Q: The target is chorismate mutase from Paracholeplasma: MNKLEQARIIIDDVDQQIAELFKKRMHAVMDVLSHKIENHLPVLDSIREAQMIEKNLSRFNDDSLKAYYESFLKSILDISKAYQEDHYE

The starting antibody Fv, with heavy (HC) and light (LC) chains each numbered sequentially, is: VH: QVQLQESGPGLVKPSETLSVTCTVSGGSISSGHRNLGWIRQPPGKGLEWIGSIYFNGIIVYNPSLKSRVTISVDTSKNQFSLKLSSVTAADTAVYYCARSTHTRKYENGGLRSRKFHHWGQGTLVTVSS VL: DIQMTQSPSTLSASVGDSVTITCRASQSVDDYLAWYQQKPGKAPKLLIYKASTLYSGVPSRFSGSGSGTEFTLTISSLQPDDFATYYCQQSYISIYTFGQGTKLEIK

Predicted structure:
């Protein structure tokens, strides 16, 4: 098995784990949304989003990937907001 | 595609309970986004939101009406209902049901809108002796 | 509670005119604002949502702008069909509120 095939096996396994964690995260997001609806709060919480990004970046120990990880976090927040907005109506 | 039709009593006596029902066709209340709301309009006056049902059956009411309003869903009949207790002449209005749904999915990151894009024709309920 | 105030309450204009209707929120609603048109004896129709996005089938002579607390609906080159009452509505939170309405009358 060449190095490309070995790398793809690892990526496929990781993608499967990411999918399970994504489902878990999105279920928790729906609980957050239920709270927002019940308490008449908006979806957007800019302070919380900034805190989440800062917390995750401060504990991310890979300077070469840090900028890419920040983009990933922003994408997750955008997807989370989209999912909440779809269900707030 | 989705059709909303209100039905109500026409006339209600003061102090009684006003009851109106919205029948949904061309779609299911139990499917996905059940963002249905009740809005009323007294003759010659503006629109007043009464309450909405959100996902998971969460119901939110206008605070000014909250003590007198009950909103319910009957999924077997595809019906969305409003009860308003202890009515007075001030509750005379056209009662509308309206739907807020998405016509888009995640293909472009989702399109947000908490808007009422489908309305029923309304039903007049008069509160009079 | 988020109050929505429209101005003017009544507006007289002629076919071909351009008019602007203003909606003010008592606190920021970001861009979660919709505009509706209502003709006598009819249910309201959605015109604009998310402050500036035209709903499907709405003529491009309708436009919306604003964010936060101040919003405008502009109707350019008025047509006979545009004489109606207009409402703004915030949906920033789960308690919705409408403006009191602006009646656009033919002169």
């Amino acid at each position: 098995m060449n190095k490309l095939e070995q790398a793809r096996i690892i990526i496929d396994d990781v993608d499967q784990q990411i999918a399970e964690l994504f489902k878990k995260r999105m279920h928790a997001v729906m609980d957050v949304l239920s709270h927002k609806i019940e308490n008449h709060l908006p979806v957007l919480d800019s302070i919380r989003e900034a805190q989440m990004i800062e917390k995750n970046l401060s504990r991310f120990n890979d300077d070469s990937l840090k900028a890419y990880y920040e983009s990933f976090l922003k994408s997750i927040l955008d997807i989370s907001k989209a999912y909440q907005e779809d269900h707030y109506e | 595609q989705v059709q909303l039709q209100e039905s109500g009593p026409g006339l209600v006596k003061p102090s009684e309970t006003l009851s109106v029902t919205c029948t949904v066709s061309g779609g299911s209340i139990s499917s996905g986004h059940r963002n249905l709301g009740w809005i009323r309009q007294p003759p010659g006056k503006g629109l007043e939101w009464i309450g909405s049902i959100y996902f998971n059956g969460i119901i939110v009411y206008n605070p000014s009406l909250k003590s007198r309003v009950t909103i319910s869903v009957d999924t077997s009949k595809n019906q969305f209902s409003l009860k308003l207790s202890s009515v007075t002449a001030a509750d005379t209005a056209v009662y509308y049901c309206a739907r807020s749904t998405h016509t888009r999915k995640y293909e472009n990151g989702g399109l947000r809108s908490r808007k009422f894009h489908h309305w029923g024709q309304g039903t007049l309920v008069t509160v009079s002796s | 509670d988020i109050q929505m105030t429209q101005s003017p309450s009544t507006l007289s204009a002629s076919v071909g005119d351009s008019v602007t209707i203003t909606c003010r929120a008592s606190q920021s609603v970001d861009d979660y604002l919709a505009w509706y048109q209502q003709k006598p004896g009819k249910a309201p129709k959605l015109l604009i949502y998310k402050a500036s996005t035209l709903y499907s089938g709405v003529p491009s002579r309708f436009s919306g702008s604003g964010s936060g607390t101040e919003f405008t609906l502009t109707i350019s080159s008025l047509q006979p069909d545009d004489f109606a009452t207009y409402y703004c509505q915030q949906s920033y939170i789960s308690i919705y509120t409408f403006g009191q309405g602006t009646k656009l009358e033919i002169k």

A: All structures and effects on binding here are a model's predictions, not measurements.

Q: The first candidate combines HC Asn35→Ile and LC Asp30→Phe. The asparagine rests against target Glu89, while the aspartate only grazes target Leu44. What happens?

A: It is expected to be a much weaker binder than the start. The model finds no convincing placement for it, so there are no new contacts to show which mutation is responsible.

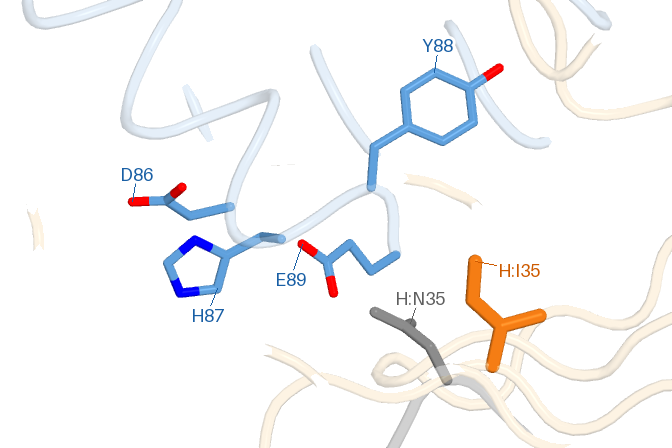
HC Asn35→Ile near target Asp86, His87, Tyr88 and Glu89, with the old side chain gray, the new one orange and the target's residues blue. These views use one predicted model apiece and draw its polar contacts as dashes; the text follows the consensus of the predictions, so the two can differ.

Q: What about HC Asn35→Arg, Ser100→Asp and Arg112→Phe? Asn35 touches target Glu89 and Ser100 hydrogen-bonds to it. Arg112 contacts target Ala82 and Glu85 and forms a salt bridge with Asp86.

A: The modelled interaction is about unchanged, and the start remains the running best. HC Arg35 lies against target Glu89, HC Asp100 puts a like charge near it, and HC Phe112 touches target Glu85 without the old salt bridge. The added positive charge may offset those costs.

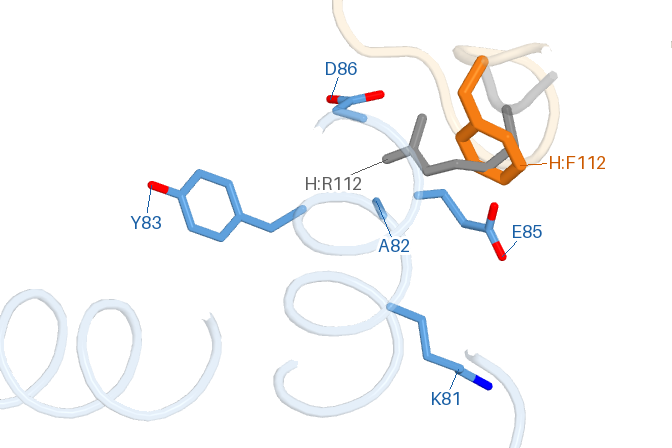
HC Arg112→Phe beside target Ala82, Glu85 and Asp86.

Q: Next come HC Tyr54→Asn, Ser100→Ala and Tyr106→Asn. Tyr54 sits against target Ile37, Tyr88 and Glu89, Ser100 bonds to target Glu89, and Tyr106 touches target Ala82.

A: This scores far below the running best, with no reliable predicted complex. Giving up two aromatic rings and the serine hydroxyl together plausibly removes too much of the contact surface.

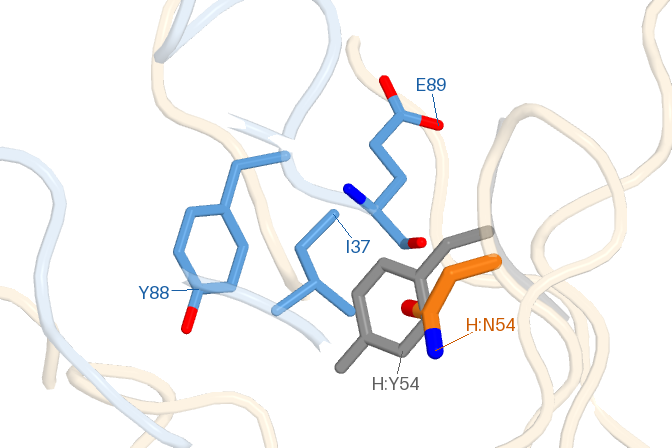
HC Tyr54→Asn beside target Ile37, Tyr88 and Glu89.

Q: And HC Arg114→Ser with LC Ile93→Arg? The arginine pairs with target Glu85 and contacts Tyr88 and Glu89. The isoleucine nestles against target His40, Leu41 and Pro42.

A: The modelled interaction gets much weaker, and the binder's position becomes uncertain. Losing a salt bridge could hurt, as could placing a charge against a largely nonpolar stretch of target loop.

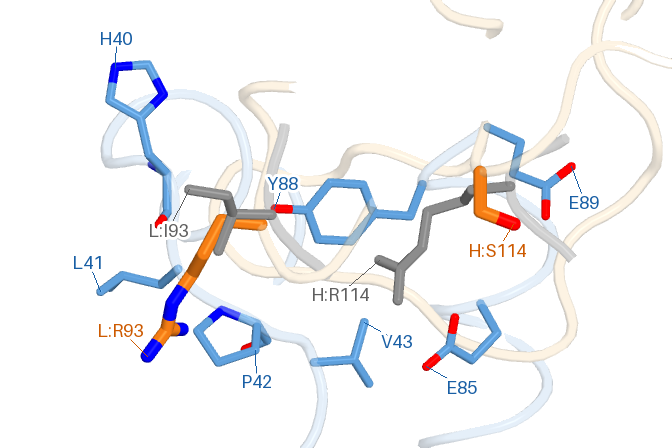
LC Ile93→Arg and HC Arg114→Ser, laid onto the earlier design's pose, near target His40, Leu41, Pro42, Glu85 and Glu89.

Q: How about HC Ser113→Arg with LC Tyr96→Arg? The serine's backbone hydrogen-bonds to target Glu89, and the tyrosine has no consistent target contact.

A: This is expected to be a much stronger binder and becomes the running best, carrying both mutations forward. LC Arg96 hydrogen-bonds to the backbone of target Glu89, while HC Arg113 just brushes target Glu85 and Glu89. HC Arg34 also engages target Asp86 and His87, and HC His33 lets go of the latter. Extra positive charge probably suits this acidic end of the target, though neither arginine can be credited alone.

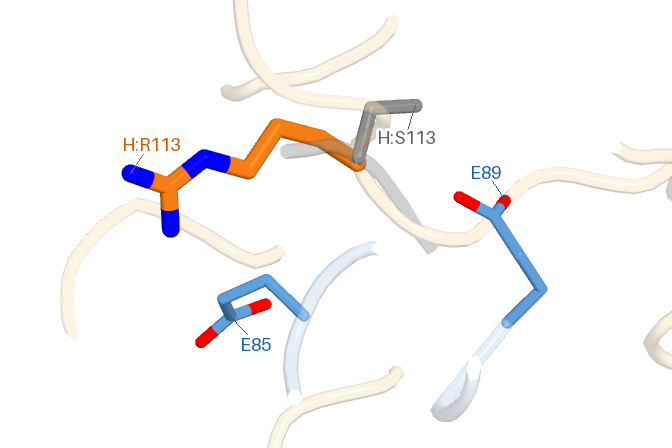
HC Ser113→Arg near target Glu85 and Glu89.

Q: On that background, consider HC Tyr54→Met and Ile58→Val. The tyrosine touches target Ile37, Tyr88 and Glu89, and the isoleucine touches target Ser34 and Ile37.

A: Predicted binding falls far below the running best. HC Met54 no longer reaches target Tyr88, HC Val58 trades target Ser34 for Glu38, and HC Arg34 loses target Asp86 and His87. The slimmer side chains may fit less closely around target Ile37.

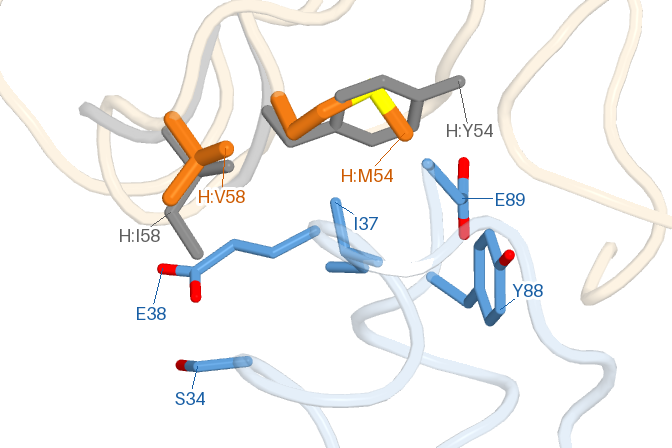
HC Tyr54→Met and Ile58→Val near target Ser34, Ile37, Glu38 and Tyr88.

Q: What of LC Tyr32→Arg and Ser94→His? The tyrosine hydrogen-bonds to target Glu85. The serine bonds to target His40 and the Ile37 backbone, and uses its own backbone to bond to target Tyr88.

A: The modelled interaction gets far weaker. Yet LC Arg32 forms salt bridges with target Glu85 and Glu89, and LC His94 keeps the serine's bonds. HC His33 takes over target His87 as HC Arg34 disengages. These contacts do not readily explain the drop.

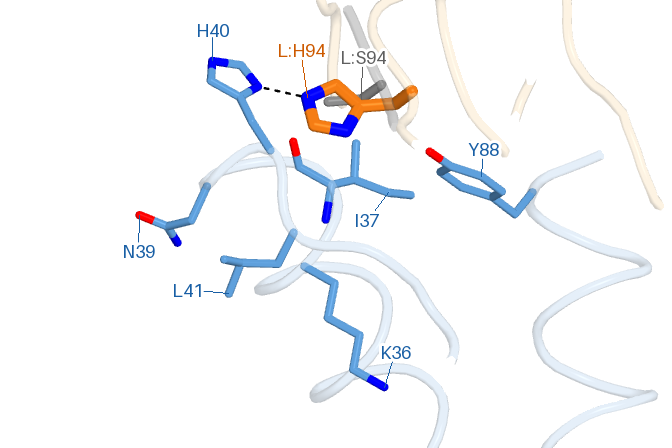
LC Ser94→His among target Ile37, His40 and Tyr88.

Q: The next candidate has HC Asn35→Gln, HC Ser100→Gly and LC Arg96→Lys. All the original residues hydrogen-bond to target Glu89.

A: It is expected to be a weaker binder. HC Gln35 still touches target Glu89, HC Gly100 hardly does, and LC Lys96 has no lasting contact. Those hydrogen bonds are gone, suggesting that similar polarity or charge is insufficient without the appropriate reach and geometry.

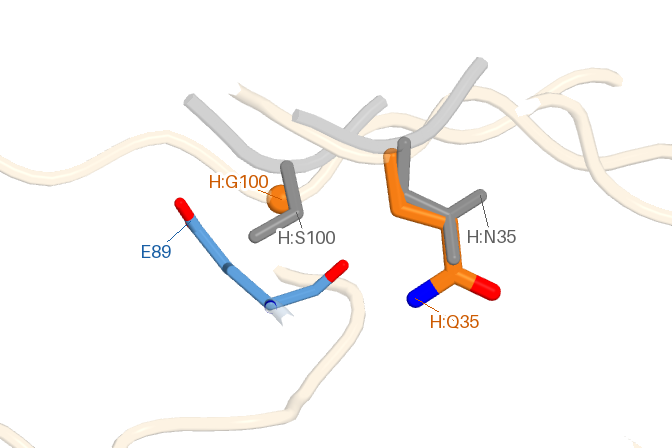
HC Asn35→Gln and Ser100→Gly around target Glu89.

Q: Suppose the mutations are HC Arg34→Lys, Asn35→Asp and Tyr54→Leu. Arg34 pairs with target Asp86 and touches His87 and Glu89. Asn35 bonds to target Glu89, and Tyr54 meets target Ile37, Tyr88 and Glu89.

A: That scores far below the running best, and no trustworthy complex emerges. An aspartate beside target Glu89 could be repelled, and the missing ring may compound the problem.

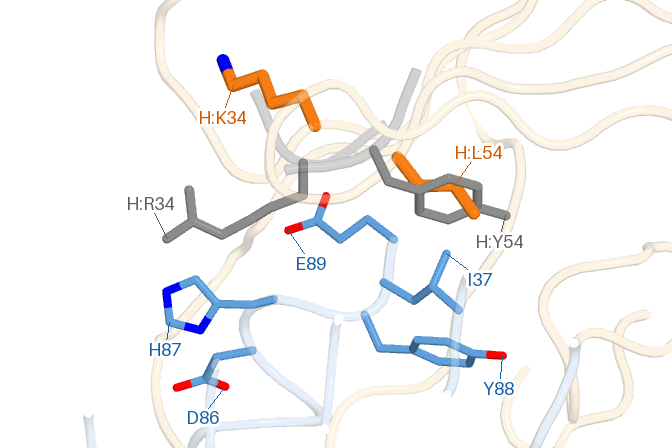
HC Tyr54→Leu and Arg34→Lys near target Ile37, Asp86, His87, Tyr88 and Glu89.

Q: Then come HC Arg34→Leu, HC Arg112→Leu and LC Tyr92→Asp. Arg34 has its salt bridge with target Asp86, Arg112 now only skims target Glu85, Asp86 and Glu89, and Tyr92 leans on target Pro42.

A: A much weaker binder is expected, without a dependable placement. Every mutation here makes the antibody more negative, which probably suits the acidic patch poorly. The ring against target Pro42 is lost too.

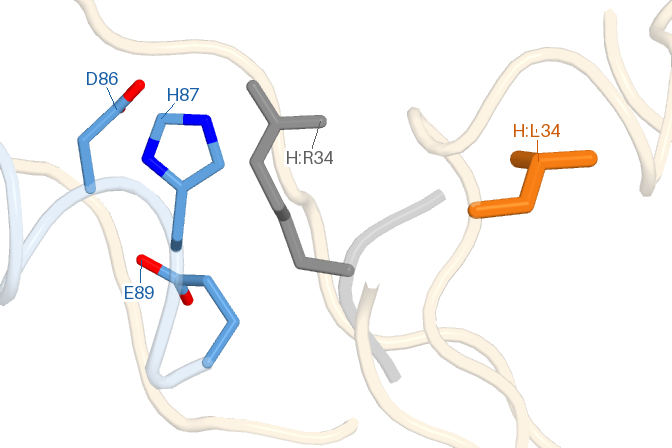
HC Arg34→Leu, laid onto the earlier design's pose, near target Asp86, His87 and Glu89.

Q: What about HC Arg114→Phe and LC Ser94→Leu? The arginine pairs with target Glu85 and bonds to the Tyr88 backbone. The serine bonds to target Ile37, His40 and Tyr88.

A: The modelled interaction gets much weaker, with no settled arrangement. Neither new side chain can hydrogen-bond, so polar groups on the target may be left without partners.

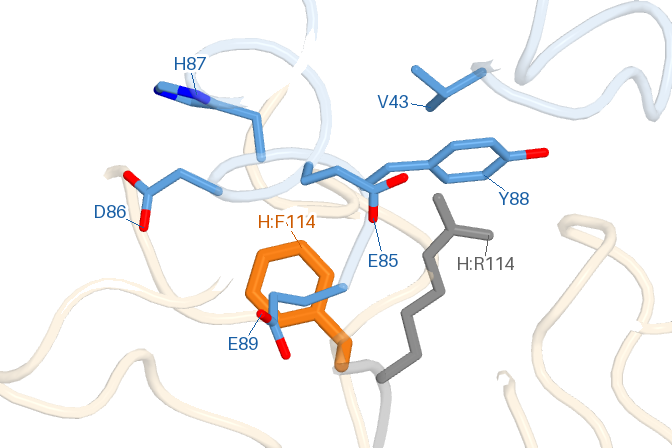
HC Arg114→Phe, laid onto the earlier design's pose, near target Glu85, Tyr88 and Glu89.

Q: And LC Ser94→Ala alone, removing the hydroxyl that sits by target Ile37 and His40?

A: It scores far below the running best. LC Ala94 keeps its packing and its backbone bond to target Tyr88, but the bonds to target Ile37 and His40 vanish. HC Arg34 also releases target Asp86 and His87. Since only one residue changes, this is good evidence that the hydroxyl helps anchor the modelled interface.

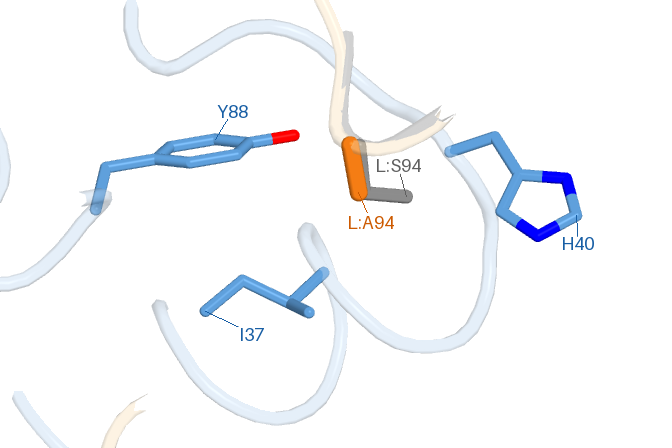
LC Ser94→Ala beside target Ile37, His40 and Tyr88.

Q: How does HC Arg112→Val fare with LC Tyr32→Trp? The arginine makes only glancing contacts, while the tyrosine hydrogen-bonds to target Glu85.

A: Predicted binding is about level, so the running best stands. The binder shifts, HC Val112 has no regular contact, and LC Trp32 spreads across target Val43, Glu85, Tyr88 and Glu89. HC His33 and Asn35 bond to target His87 as HC Arg34 withdraws. Broader packing may compensate for the lost bond to target Glu85.

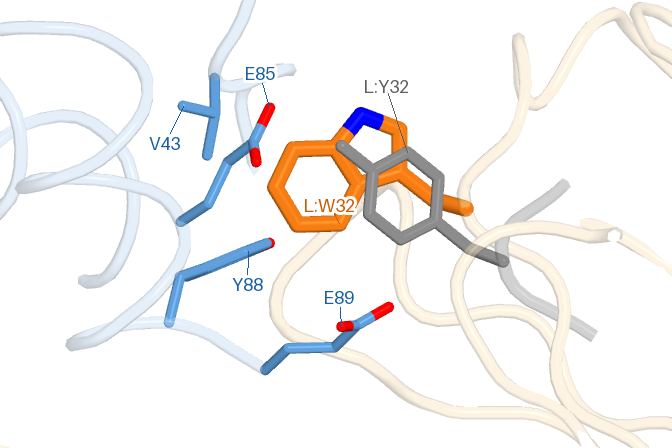
LC Tyr32→Trp near target Val43, Glu85, Tyr88 and Glu89.

Q: Consider HC Tyr54→Phe, HC Phe55→Leu and LC Tyr92→Glu. Tyr54 touches target Ile37, Tyr88 and Glu89, Phe55 covers target Met30, Leu33, Ile37 and His87, and Tyr92 meets target Pro42.

A: This is expected to be a far weaker binder. HC Phe54 and LC Glu92 keep the same partners, but HC Leu55 misses target His87, and HC Arg34 disengages. Reduced aromatic surface or added negative charge could be responsible, although the contact changes look modest for such a fall.

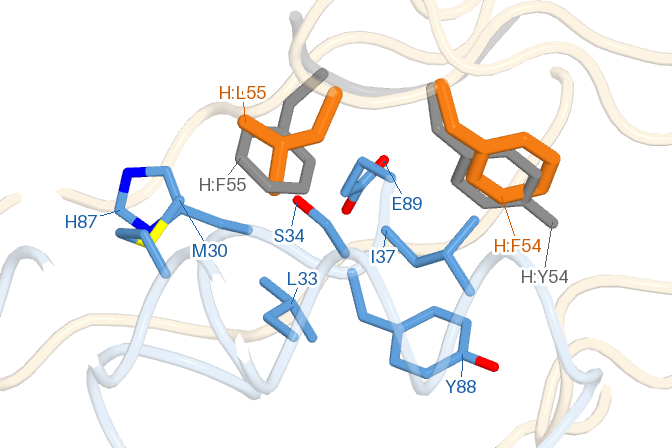
HC Phe55→Leu and Tyr54→Phe near target Met30, Leu33, Ile37, His87 and Tyr88.

Q: What about HC Ile58→Phe and LC Ile95→Val? The former isoleucine lies on target Ser34 and Ile37, the latter on target His40.

A: The modelled interaction gets weaker. LC Val95 still touches target His40, but HC Phe58 contacts target Glu38 in place of its old partners, and HC Arg34 loses its hold. The ring may fit this helix surface less well than isoleucine.

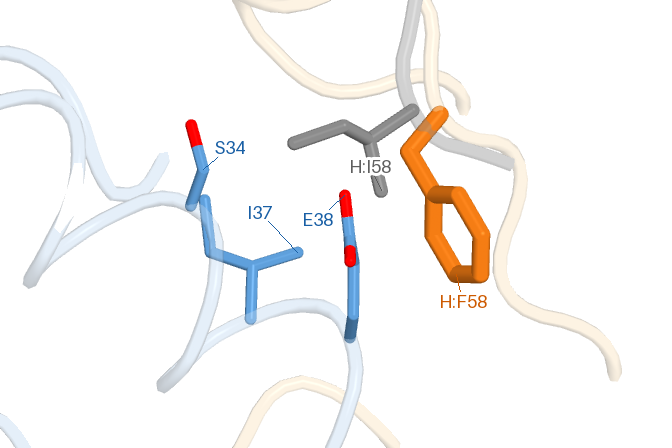
HC Ile58→Phe beside target Ser34, Ile37 and Glu38.

Q: And HC His33→Ser alone? In the running best, that histidine has no persistent target contact.

A: It is expected to be a stronger binder and becomes the running best. HC Ser33 settles against target His87, and HC His102 gains contact with target Glu89. The smaller side chain may let the loop fit more closely. Meanwhile, HC Arg34 loses its bonds to target Asp86 and HC Ser100 its bond to target Glu89, so those appear dispensable here.

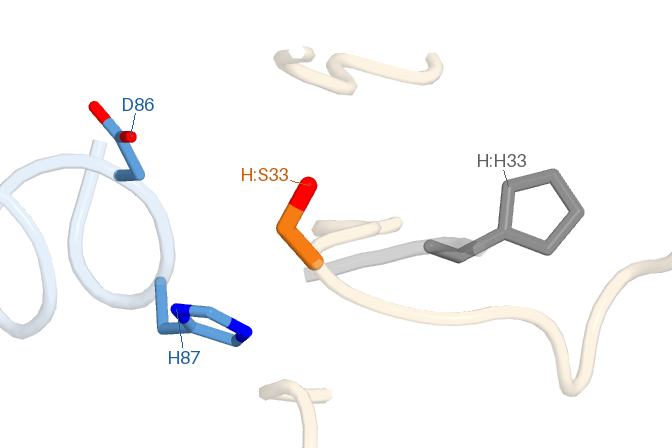
HC His33→Ser near target Asp86 and His87, with the old binder laid onto the new pose.

Q: From there, what about HC Ser33→Asp, HC Arg104→Gly and LC Ser94→Arg? Ser33 touches target His87, Arg104 pairs with target Asp86, and Ser94 bonds to target Ile37, His40 and Tyr88.

A: This scores far below the running best. HC Asp33 and Gly104 make no stable contacts, and LC Arg94 lacks the bonds to target Ile37 and His40. A new salt bridge between HC Arg113 and target Glu85 evidently cannot compensate. Losing the serine's anchor is a plausible contributor, as with alanine.

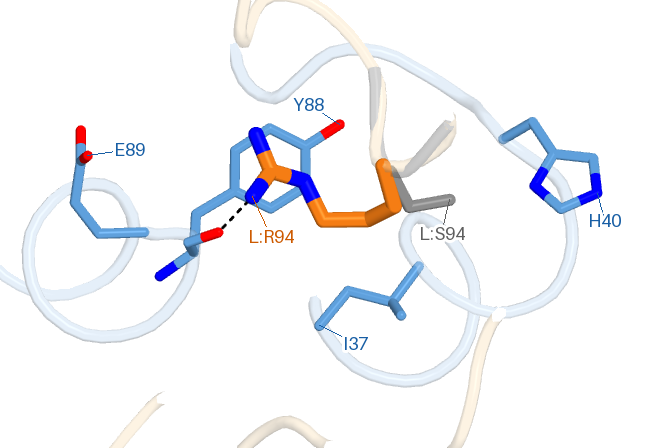
LC Ser94→Arg among target Ile37, His40, Tyr88 and Glu89.

Q: Take HC Asn35→Ile, Asn56→Arg and Arg104→Thr. Asn35 bonds to the backbone of target Glu89, Asn56 scarcely reaches target Ser34, and Arg104 pairs with target Asp86.

A: The modelled interaction gets stronger, and all three carry into the running best. HC Ile35 packs against target His87, Tyr88 and Glu89. HC Arg56 reaches target Met30, bonds to Ser34 and forms a salt bridge with Asp31. HC Thr104 hydrogen-bonds to target Asp86, while HC Arg113 engages target Ala82 and Glu85. The wider grip probably helps, though no mutation is isolated. HC Ile35 also appears in the much weaker first prediction, so its value may depend on its surroundings.

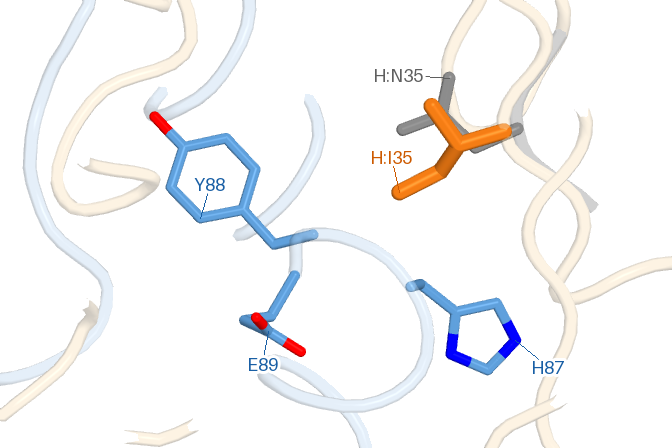
HC Asn35→Ile beside target His87, Tyr88 and Glu89.

Q: Which design is best overall?

A: This last candidate, which is expected to be a much stronger binder than the start and has a confidently modelled interface. It carries HC Ser33, Ile35, Arg56, Thr104 and Arg113, plus LC Arg96.

Its sequence is: VH: QVQLQESGPGLVKPSETLSVTCTVSGGSISSGSRILGWIRQPPGKGLEWIGSIYFRGIIVYNPSLKSRVTISVDTSKNQFSLKLSSVTAADTAVYYCARSTHTTKYENGGLRRRKFHHWGQGTLVTVSS VL: DIQMTQSPSTLSASVGDSVTITCRASQSVDDYLAWYQQKPGKAPKLLIYKASTLYSGVPSRFSGSGSGTEFTLTISSLQPDDFATYYCQQSYISIRTFGQGTKLEIK

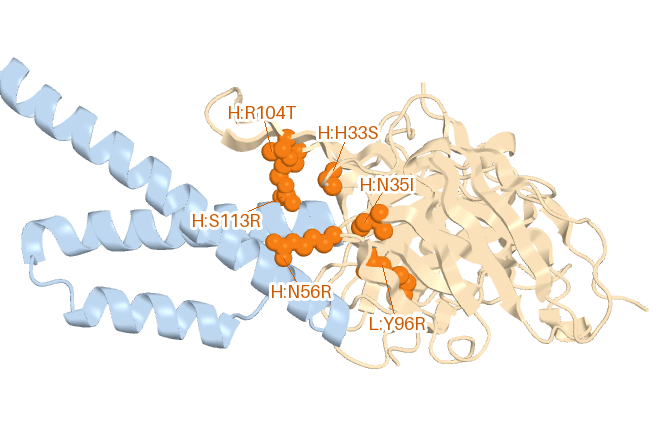
The whole final complex, with the target pale blue, the binder pale orange and side chains that differ from the start as orange spheres.

Q: What does this target want from a binder?

A: The predictions favor positive charges and hydrogen-bond donors around target Glu85, Asp86, Tyr88 and Glu89, supplied by HC Arg113, His102 and Thr104 and LC Tyr32, Lys50 and Arg96. Target His87 suits a small serine at HC 33, with HC Ile35 packing alongside.

Along target Met30 to Ile37, they favor aromatic HC Tyr54 and Phe55 and branched HC Ile58, with HC Arg56 reaching target Asp31. Target His40 to Pro42 takes packing from LC Tyr92, Ile93 and Ile95. The clearest requirement is LC Ser94, whose small hydroxyl-bearing side chain links target Ile37 and His40.

The predictions discourage replacing that serine, stripping the aromatic rings, or making the binder more negative near the acidic patch, though the last two lessons rest on combined mutations. Extra salt bridges alone do not guarantee stronger predicted binding.